Our target was a DUF1707 domain-containing protein from Nocardiaceae, with this sequence: MTDELPDRHRADVRAADADRALVAKLLSDALADGQLTLAEYDTRTAAAYKAKTYGELDVLTGDLALQPLAESVGGPDHERAVAIMSGFTRKGEWTVARRVDAIAFWGGGEFDFRQARFSAHEVTLNCVAIMGGIDITVPSTIGVEVRGAGIMGGFDHLSQTAAPNAPHLIVTGFAFWGGVGIKVKD

Our starting point was a minibinder of 68 residues: SKELFDGLREVLRNRVEMKKEEAREKKSPEEAARIIAELELAERMALEALDKLTAEEEAEEAAAAGNN

Predicted structure:
Amino acid sequence: MTDELPDRHRADVRAADADRALVAKLLSDALADGQLTLAEYDTRTAAAYKAKTYGELDVLTGDLALQPLAESVGGPDHERAVAIMSGFTRKGEWTVARRVDAIAFWGGGEFDFRQARFSAHEVTLNCVAIMGGIDITVPSTIGVEVRGAGIMGGFDHLSQTAAPNAPHLIVTGFAFWGGVGIKVKD
Amino acid sequence: SKELFDGLREVLRNRVEMKKEEAREKKSPEEAARIIAELELAERMALEALDKLTAEEEAEEAAAAGNN
């Protein structure tokens, strides 16, 4: 029964008061960002406090672009990507910092390393997925070592050896009621 | 923000308690105990991750706001 988190039933799962309060705070942020008018904010906030299920809450924020709280600080040594009821994507010719912290809480993220530029021969990607997911695509040409773990969720394990001078990616962190997926694709 | 992270902690705690209660109702006592132990471990790890993220964000904000 390791697949107990059926996506099709989330909408019917009852929300608690803390869930409603969190959504109300996210709606306040959207008002401050100019994504909602005051009238829309008032209407959605009232609906959030009346919502009984996650499905009713999800529709109140589903069309909003919730920005990562801390997108990046510093240069090639450290990057942080945070998705809270939102997403982030790193693909194409992006520059990979020596250490990347990725946190998905009630949200998702995507990393594609196939065209990435590595800041060092060895880089660490720390993935924390809580009620969410982080998907990682790696080419066959880099080394990969996974040190993460899943609890009531999955953390894919992959061990891949590449040429001695090729970049080496260490993936660490943990998943809880969510997942970190890692696939090889060229 | 601290208020956002406090909200996430509360959501997590409430969801964990709901799942622990579900396990007590629907599983054998032995299986329920195993599930509850896993939930408590996972909750502790998740709360520690949120604490670390909160502290890092506050430190970065303090550094940016300073006379640096």

The site was a largely hydrophobic surface formed by the target's strands and loops, with a helix along one side. The binder laid two helices across it. The first ran from target Lys25 and Leu22 past Phe105 and Trp106 to Trp177, and the second returned over target Met152, Ile151 and Phe174 toward Arg80.

Every structure and binding outcome here came from prediction, and none was measured. Each variant carried mutations in the binder and was compared with the parent sequence, meaning the best design up to that point.

Let us begin in the first helix with Val11 to Arg, which decreased predicted affinity. The valine had nestled among target Ala18, Asp19, Leu22 and Trp106. With arginine, the binder could not be placed reliably. Asp19 might look like a partner for a positive charge, but the space was probably too confined for such a long side chain.

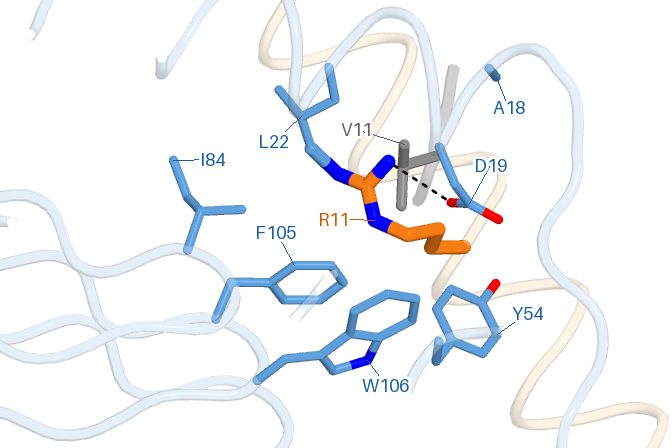
Val11 to Arg is shown with the old side chain in gray, the new one in orange, and target residues, including Ala18, Asp19, Leu22 and Trp106, in blue. The close-ups each come from a single predicted structure, whose polar contacts are dashed; a bond that most other predictions lack is treated as absent in the text.

In the second helix, Leu39 to Phe made predicted affinity fall. The leucine had rested against target Met152, Phe176 and Trp177, and the variant gave no dependable structure. Aromatic neighbors do not guarantee room for another ring, and crowding was a plausible cause.

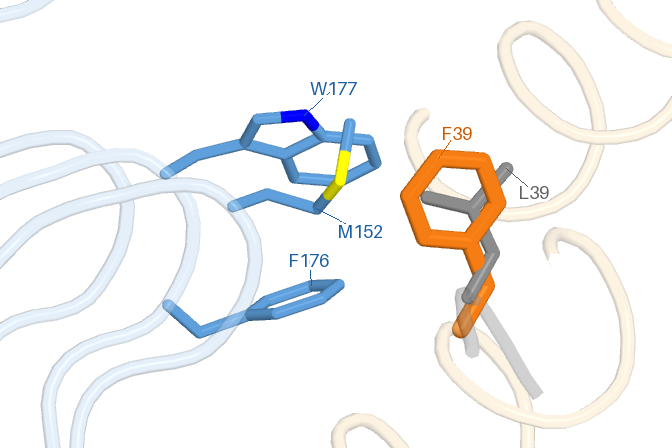
Leu39 to Phe appears beside target Met152, Phe176 and Trp177.

Farther along, Leu53 to Val left predicted affinity about the same. Leucine had reached target Arg80, Val82 and Ile103, whereas the shorter valine kept only Ile103. The extra reach apparently counted for little, and the parent sequence stayed as it was.

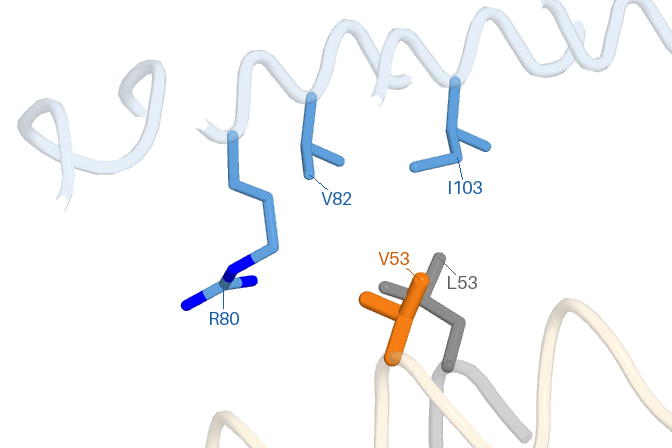
Leu53 to Val is drawn with target Arg80, Val82 and Ile103.

The next variant combined Glu3 to Leu, Leu4 to Met and Leu50 to Arg, and predicted affinity fell sharply. In the parent sequence, Glu3 had formed a salt bridge with target Lys25, while Leu4 and Leu50 had covered target Ile84 and Phe105, respectively. No trustworthy pose emerged. Removing a charge pair and bringing a charge onto a hydrophobic patch were both possible costs, but the mutations could not be judged separately.

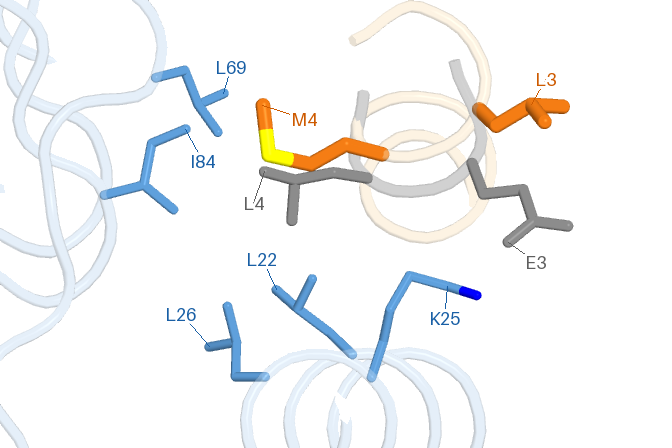
Leu4 to Met and Glu3 to Leu are overlaid on the parent's pose, near target Leu22, Lys25, Leu26 and Ile84.

Glu57 to Trp made no appreciable difference to predicted affinity. The glutamate had only grazed target Leu69 and Arg80, and the tryptophan settled against Arg80 and Val82. Covering more surface at this end of the site brought no evident benefit, so the mutation was not kept.

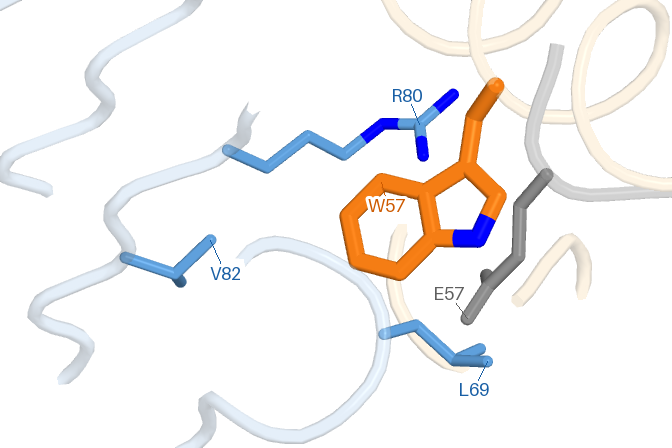
Glu57 to Trp is seen with target Leu69, Arg80 and Val82.

Lys52 to Phe was expected to hurt binding. The lysine had made no persistent contact with the target, and the variant's placement was uncertain. The contacts did not explain this result.

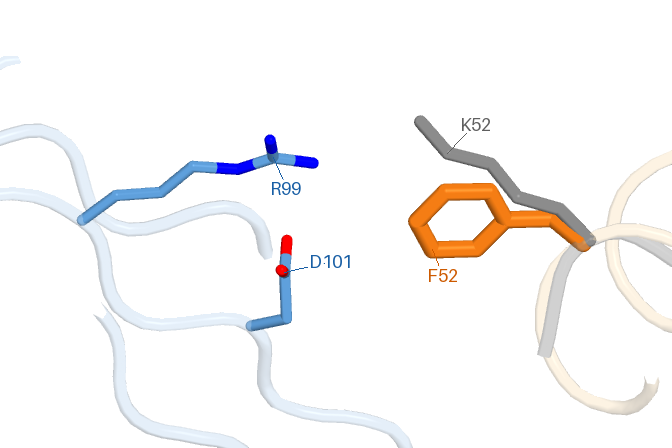
Lys52 to Phe is superimposed on the parent's pose beside target Arg99 and Asp101.

When Leu4 to Gln, Leu12 to Trp and Leu39 to Phe came together, predicted affinity decreased greatly. Leu4 had lain against target Ile84, and both Leu12 and Leu39 against target Phe176. The variant had no convincing pose. Since Phe39 alone had produced a smaller decline, the polar glutamine, the bulky tryptophan or both probably added to the cost.

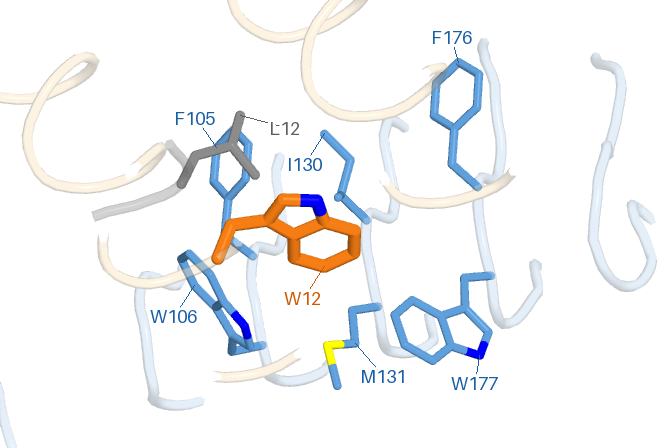
Leu12 to Trp is shown among target Phe105, Trp106, Ile130, Met131, Phe176 and Trp177.

With Val11 to Phe, predicted affinity fell. Valine's packing on target Ala18, Asp19, Leu22 and Trp106 gave way to a complex too uncertain to interpret. Notice that phenylalanine, unlike the earlier arginine, was hydrophobic, which suggested that size or shape mattered here.

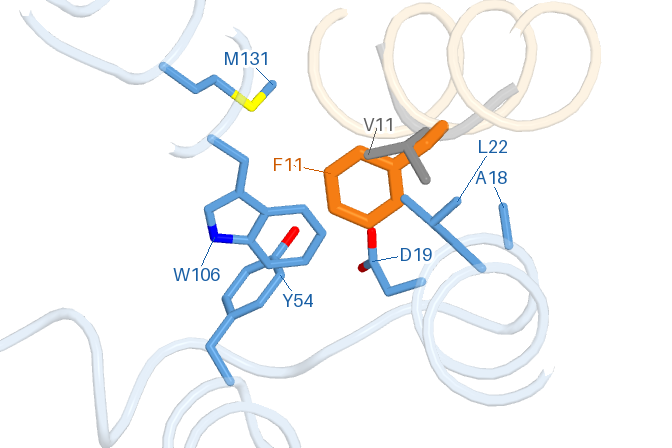
Val11 to Phe is laid onto the parent's pose near target Ala18, Asp19, Leu22 and Trp106.

One helical turn away, Leu8 to Met increased predicted affinity. Methionine preserved the leucine's contacts with target Ile84 and Phe105 and also reached Leu22, perhaps because its unbranched, flexible chain followed the surface more closely. Elsewhere, binder Leu4, Val11 and Ala46 picked up target Leu26, Phe105 and Phe174, respectively, while binder Leu50 lost Phe105. This variant became the parent sequence.

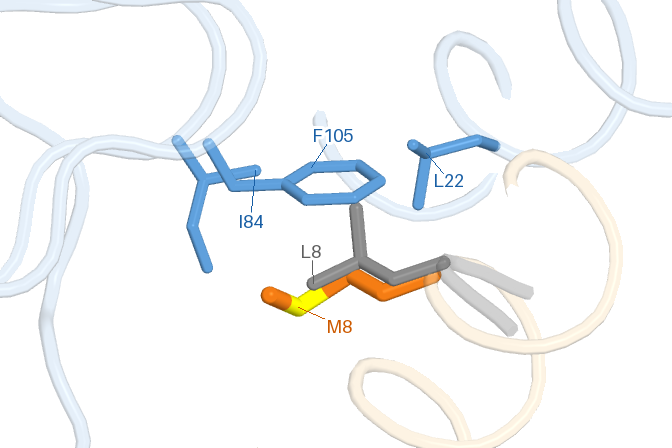
Leu8 to Met appears with target Leu22, Ile84 and Phe105.

On that background came Glu57 to Val, and predicted affinity rose. The glutamate by then lay against target Leu69, and valine did the same, so the contacts alone offered no explanation. A small nonpolar group may have suited that leucine better than a carboxylate did, whereas the larger tryptophan had leaned on other residues. Val57 was carried forward.

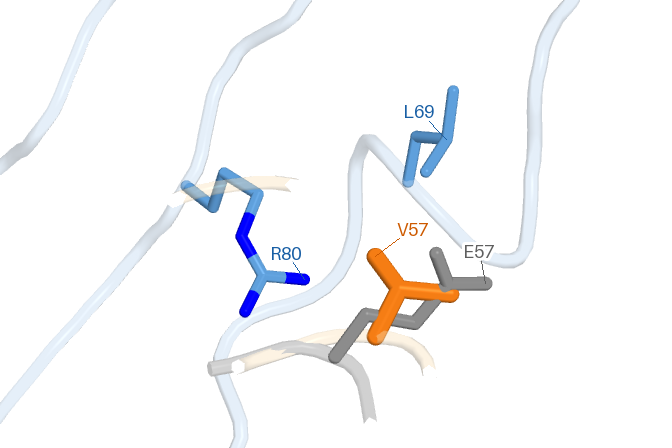
Glu57 to Val is drawn beside target Leu69 and Arg80.

Ala42 to Gly was expected to help, and it joined the parent sequence. The alanine's methyl group had met target Ile151 and Phe176, which glycine scarcely reached. Binder Lys19 also lost a salt bridge to target Asp7, and binder Ala46 lost target Phe174. Glycine usually destabilizes a helix, and these losses did not account for the gain. Relief of a tight fit was one possibility.

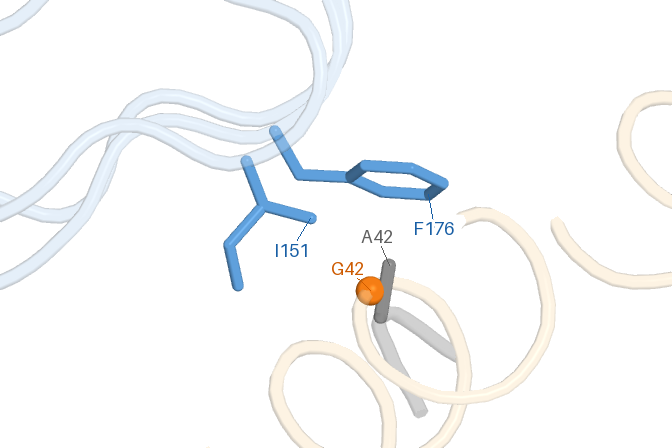
Ala42 to Gly is shown opposite target Ile151 and Phe176.

Ser1 to Ala, Leu4 to Tyr and Asn14 to Met together sent predicted affinity steeply down. Ser1 and Asn14 had only brushed the target, and their replacements made no lasting contact. Leu4 had sat against target Lys25, Leu26 and Ile84, while tyrosine kept Ile84, reached Leu69 and hydrogen bonded to the backbone of Gln67. The binder shifted, and its Val11 came away from target Ala18, Asp19 and Leu22. The tyrosine was the likeliest cause, although it was never tested alone.

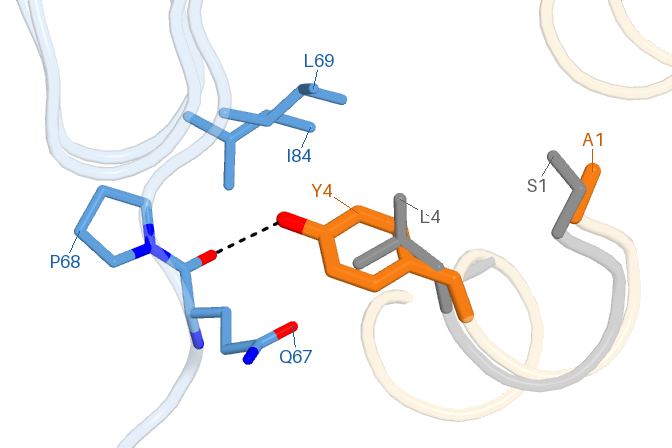
Leu4 to Tyr and Ser1 to Ala are shown with the old binder laid onto the new pose, near target Gln67, Pro68, Leu69 and Ile84.

After Glu22 to Asp, predicted affinity held steady. Neither side chain engaged the target consistently, so shortening it while keeping its charge presumably changed little. The parent sequence retained glutamate.

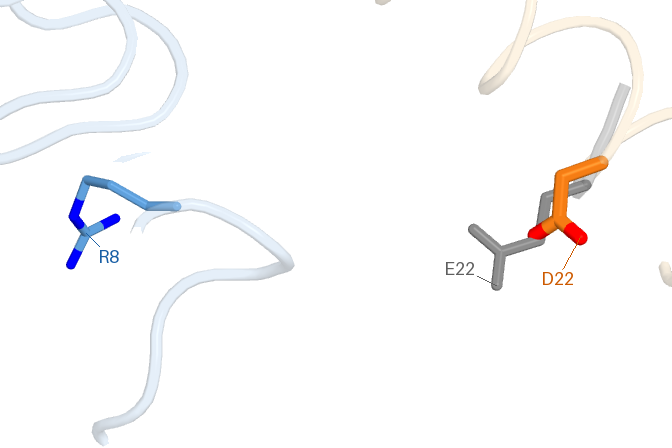
Glu22 to Asp appears with target Arg8.

Lys19 to Glu reversed a charge and left predicted affinity essentially unchanged. Both side chains leaned on target Trp177, and the variant also brought binder Leu53 against target Val82. The contact with tryptophan may have depended more on the carbon chain than on the charge at its tip. Lys19 stayed.

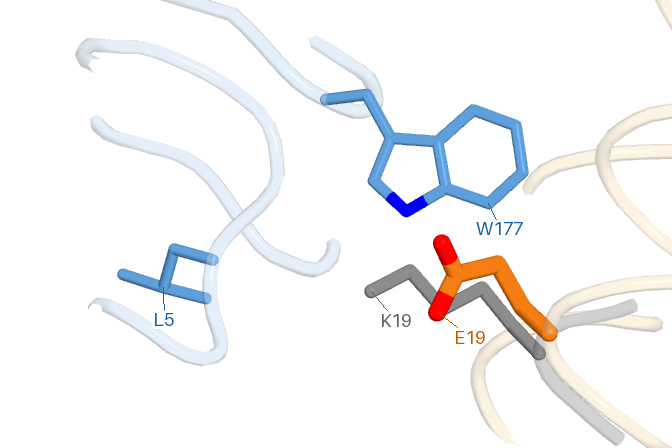
Lys19 to Glu is seen with target Leu5 and Trp177.

Val11 to Tyr decreased predicted affinity. Tyrosine kept target Phe105 and Trp106 and added Met131, but gave up valine's contacts with Ala18, Asp19 and Leu22. The binder moved, separating its Met8 from target Leu22 and its Glu60 from target Val73. Taken with arginine and phenylalanine, this pointed to a recess too small for a large side chain.

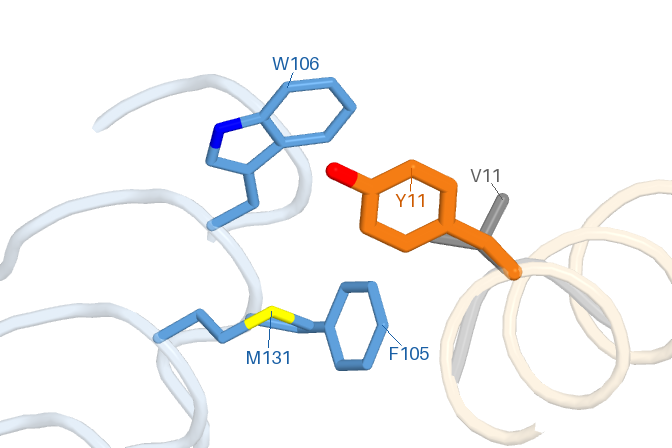
Val11 to Tyr is drawn with the old binder superimposed on the new pose, beside target Phe105, Trp106 and Met131.

Another variant joined Gly7 to Leu, Leu39 to Ala and Ala46 to Ser, and predicted affinity increased. Where glycine had hardly met target Leu22, the new leucine covered Ala21, Leu22 and Lys25. Ala39 surrendered most of the packing on target Met152, Phe176 and Trp177, while Ser46 remained on target Ile130. Binder Lys19 gained target Met152, and binder Val11 lost target Asp19. Filling the gap against the target helix was an appealing explanation, but no variant isolated it. All three mutations entered the parent sequence.

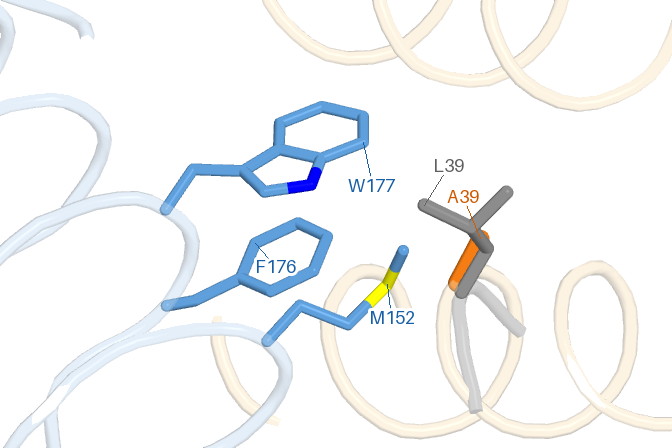
Leu39 to Ala is shown with target Met152, Phe176 and Trp177.

Ile35 to Tyr was expected neither to help nor to hurt. The ring turned a glancing contact with target Met152 into fuller packing, but binder Lys19 lost that same methionine. Binder Leu12 and Met18 gained target Phe105 and Val13, while binder Arg15 came near the like charge of target Arg10. These changes may have offset one another, and the mutation was left behind.

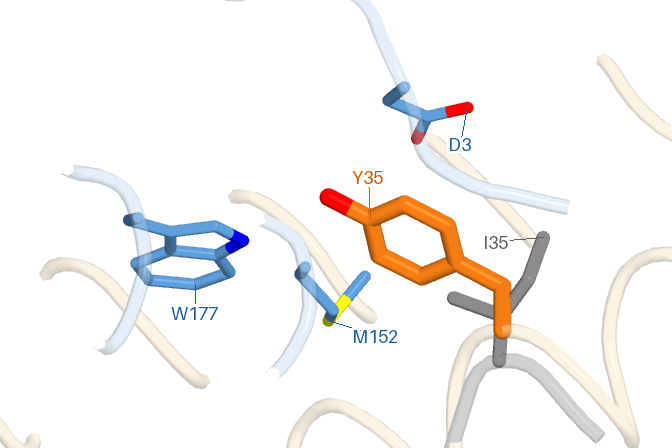
Ile35 to Tyr appears near target Asp3, Met152 and Trp177.

With Val16 to Trp, predicted affinity fell a long way. Valine had touched target Phe176 and Trp177, and tryptophan added Trp106 and Ile130. Yet the binder moved, its Glu3 losing the salt bridge to target Lys25 and its Leu4 losing target Leu26. The large ring seemed to gain local packing by prying the other end of the helix out of place.

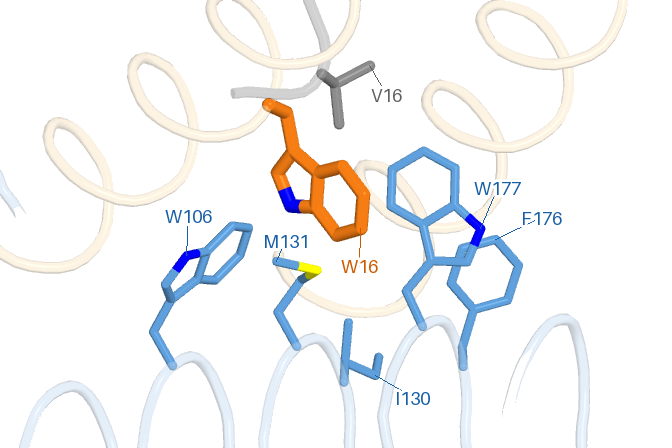
Val16 to Trp is drawn among target Trp106, Ile130, Met131, Phe176 and Trp177.

The best design overall therefore carried Gly7 to Leu, Leu8 to Met, Leu39 to Ala, Ala42 to Gly, Ala46 to Ser and Glu57 to Val. Its predicted affinity stood far above that of the start, and its interface was modelled with confidence.

This was its sequence: SKELFDLMREVLRNRVEMKKEEAREKKSPEEAARIIAEAELGERMSLEALDKLTAEVEAEEAAAAGNN

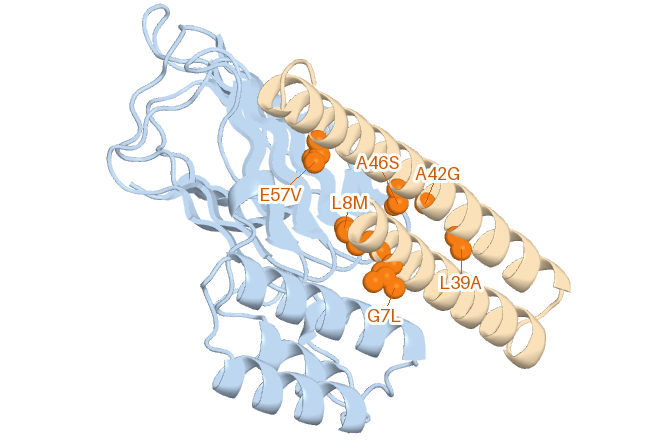
The whole final complex is shown with the target in pale blue, the binder in pale orange, and side chains that differ from the start as orange spheres.

So what did this target want from a binder? Along the first helix, the predictions favored moderately sized hydrophobic side chains: Leu4, Leu7 and a flexible Met8 over the patch formed by target Leu22, Leu26, Ile84 and Phe105, a compact Val11 beside target Trp106, and Leu12 and Val16 on target Phe176. Charged residues flanked this packing in the final model, with binder Glu3 paired to target Lys25, and binder Arg15 paired to target Asp19 and hydrogen bonded to Tyr54.

Along the second helix, they favored small residues facing target Ile130, Ile151, Met152 and Phe176, with direct support for Gly42 and only joint support for Ala39 and Ser46. Binder Met45 and Ala49 covered target Phe174, binder Leu50 met Phe105, and a small nonpolar Val57 suited target Leu69, while binder Glu56 and Glu60 paired with target Arg80. Binder positions 19, 22, 35 and 53 tolerated the replacements tried.

The predictions argued against large side chains at binder positions 11 and 16, against phenylalanine at 39 or 52, and, less directly, against replacing Leu4, which changed only in company with other mutations. Above all, they favored side chains that fitted the available space and left both helices seated on the target.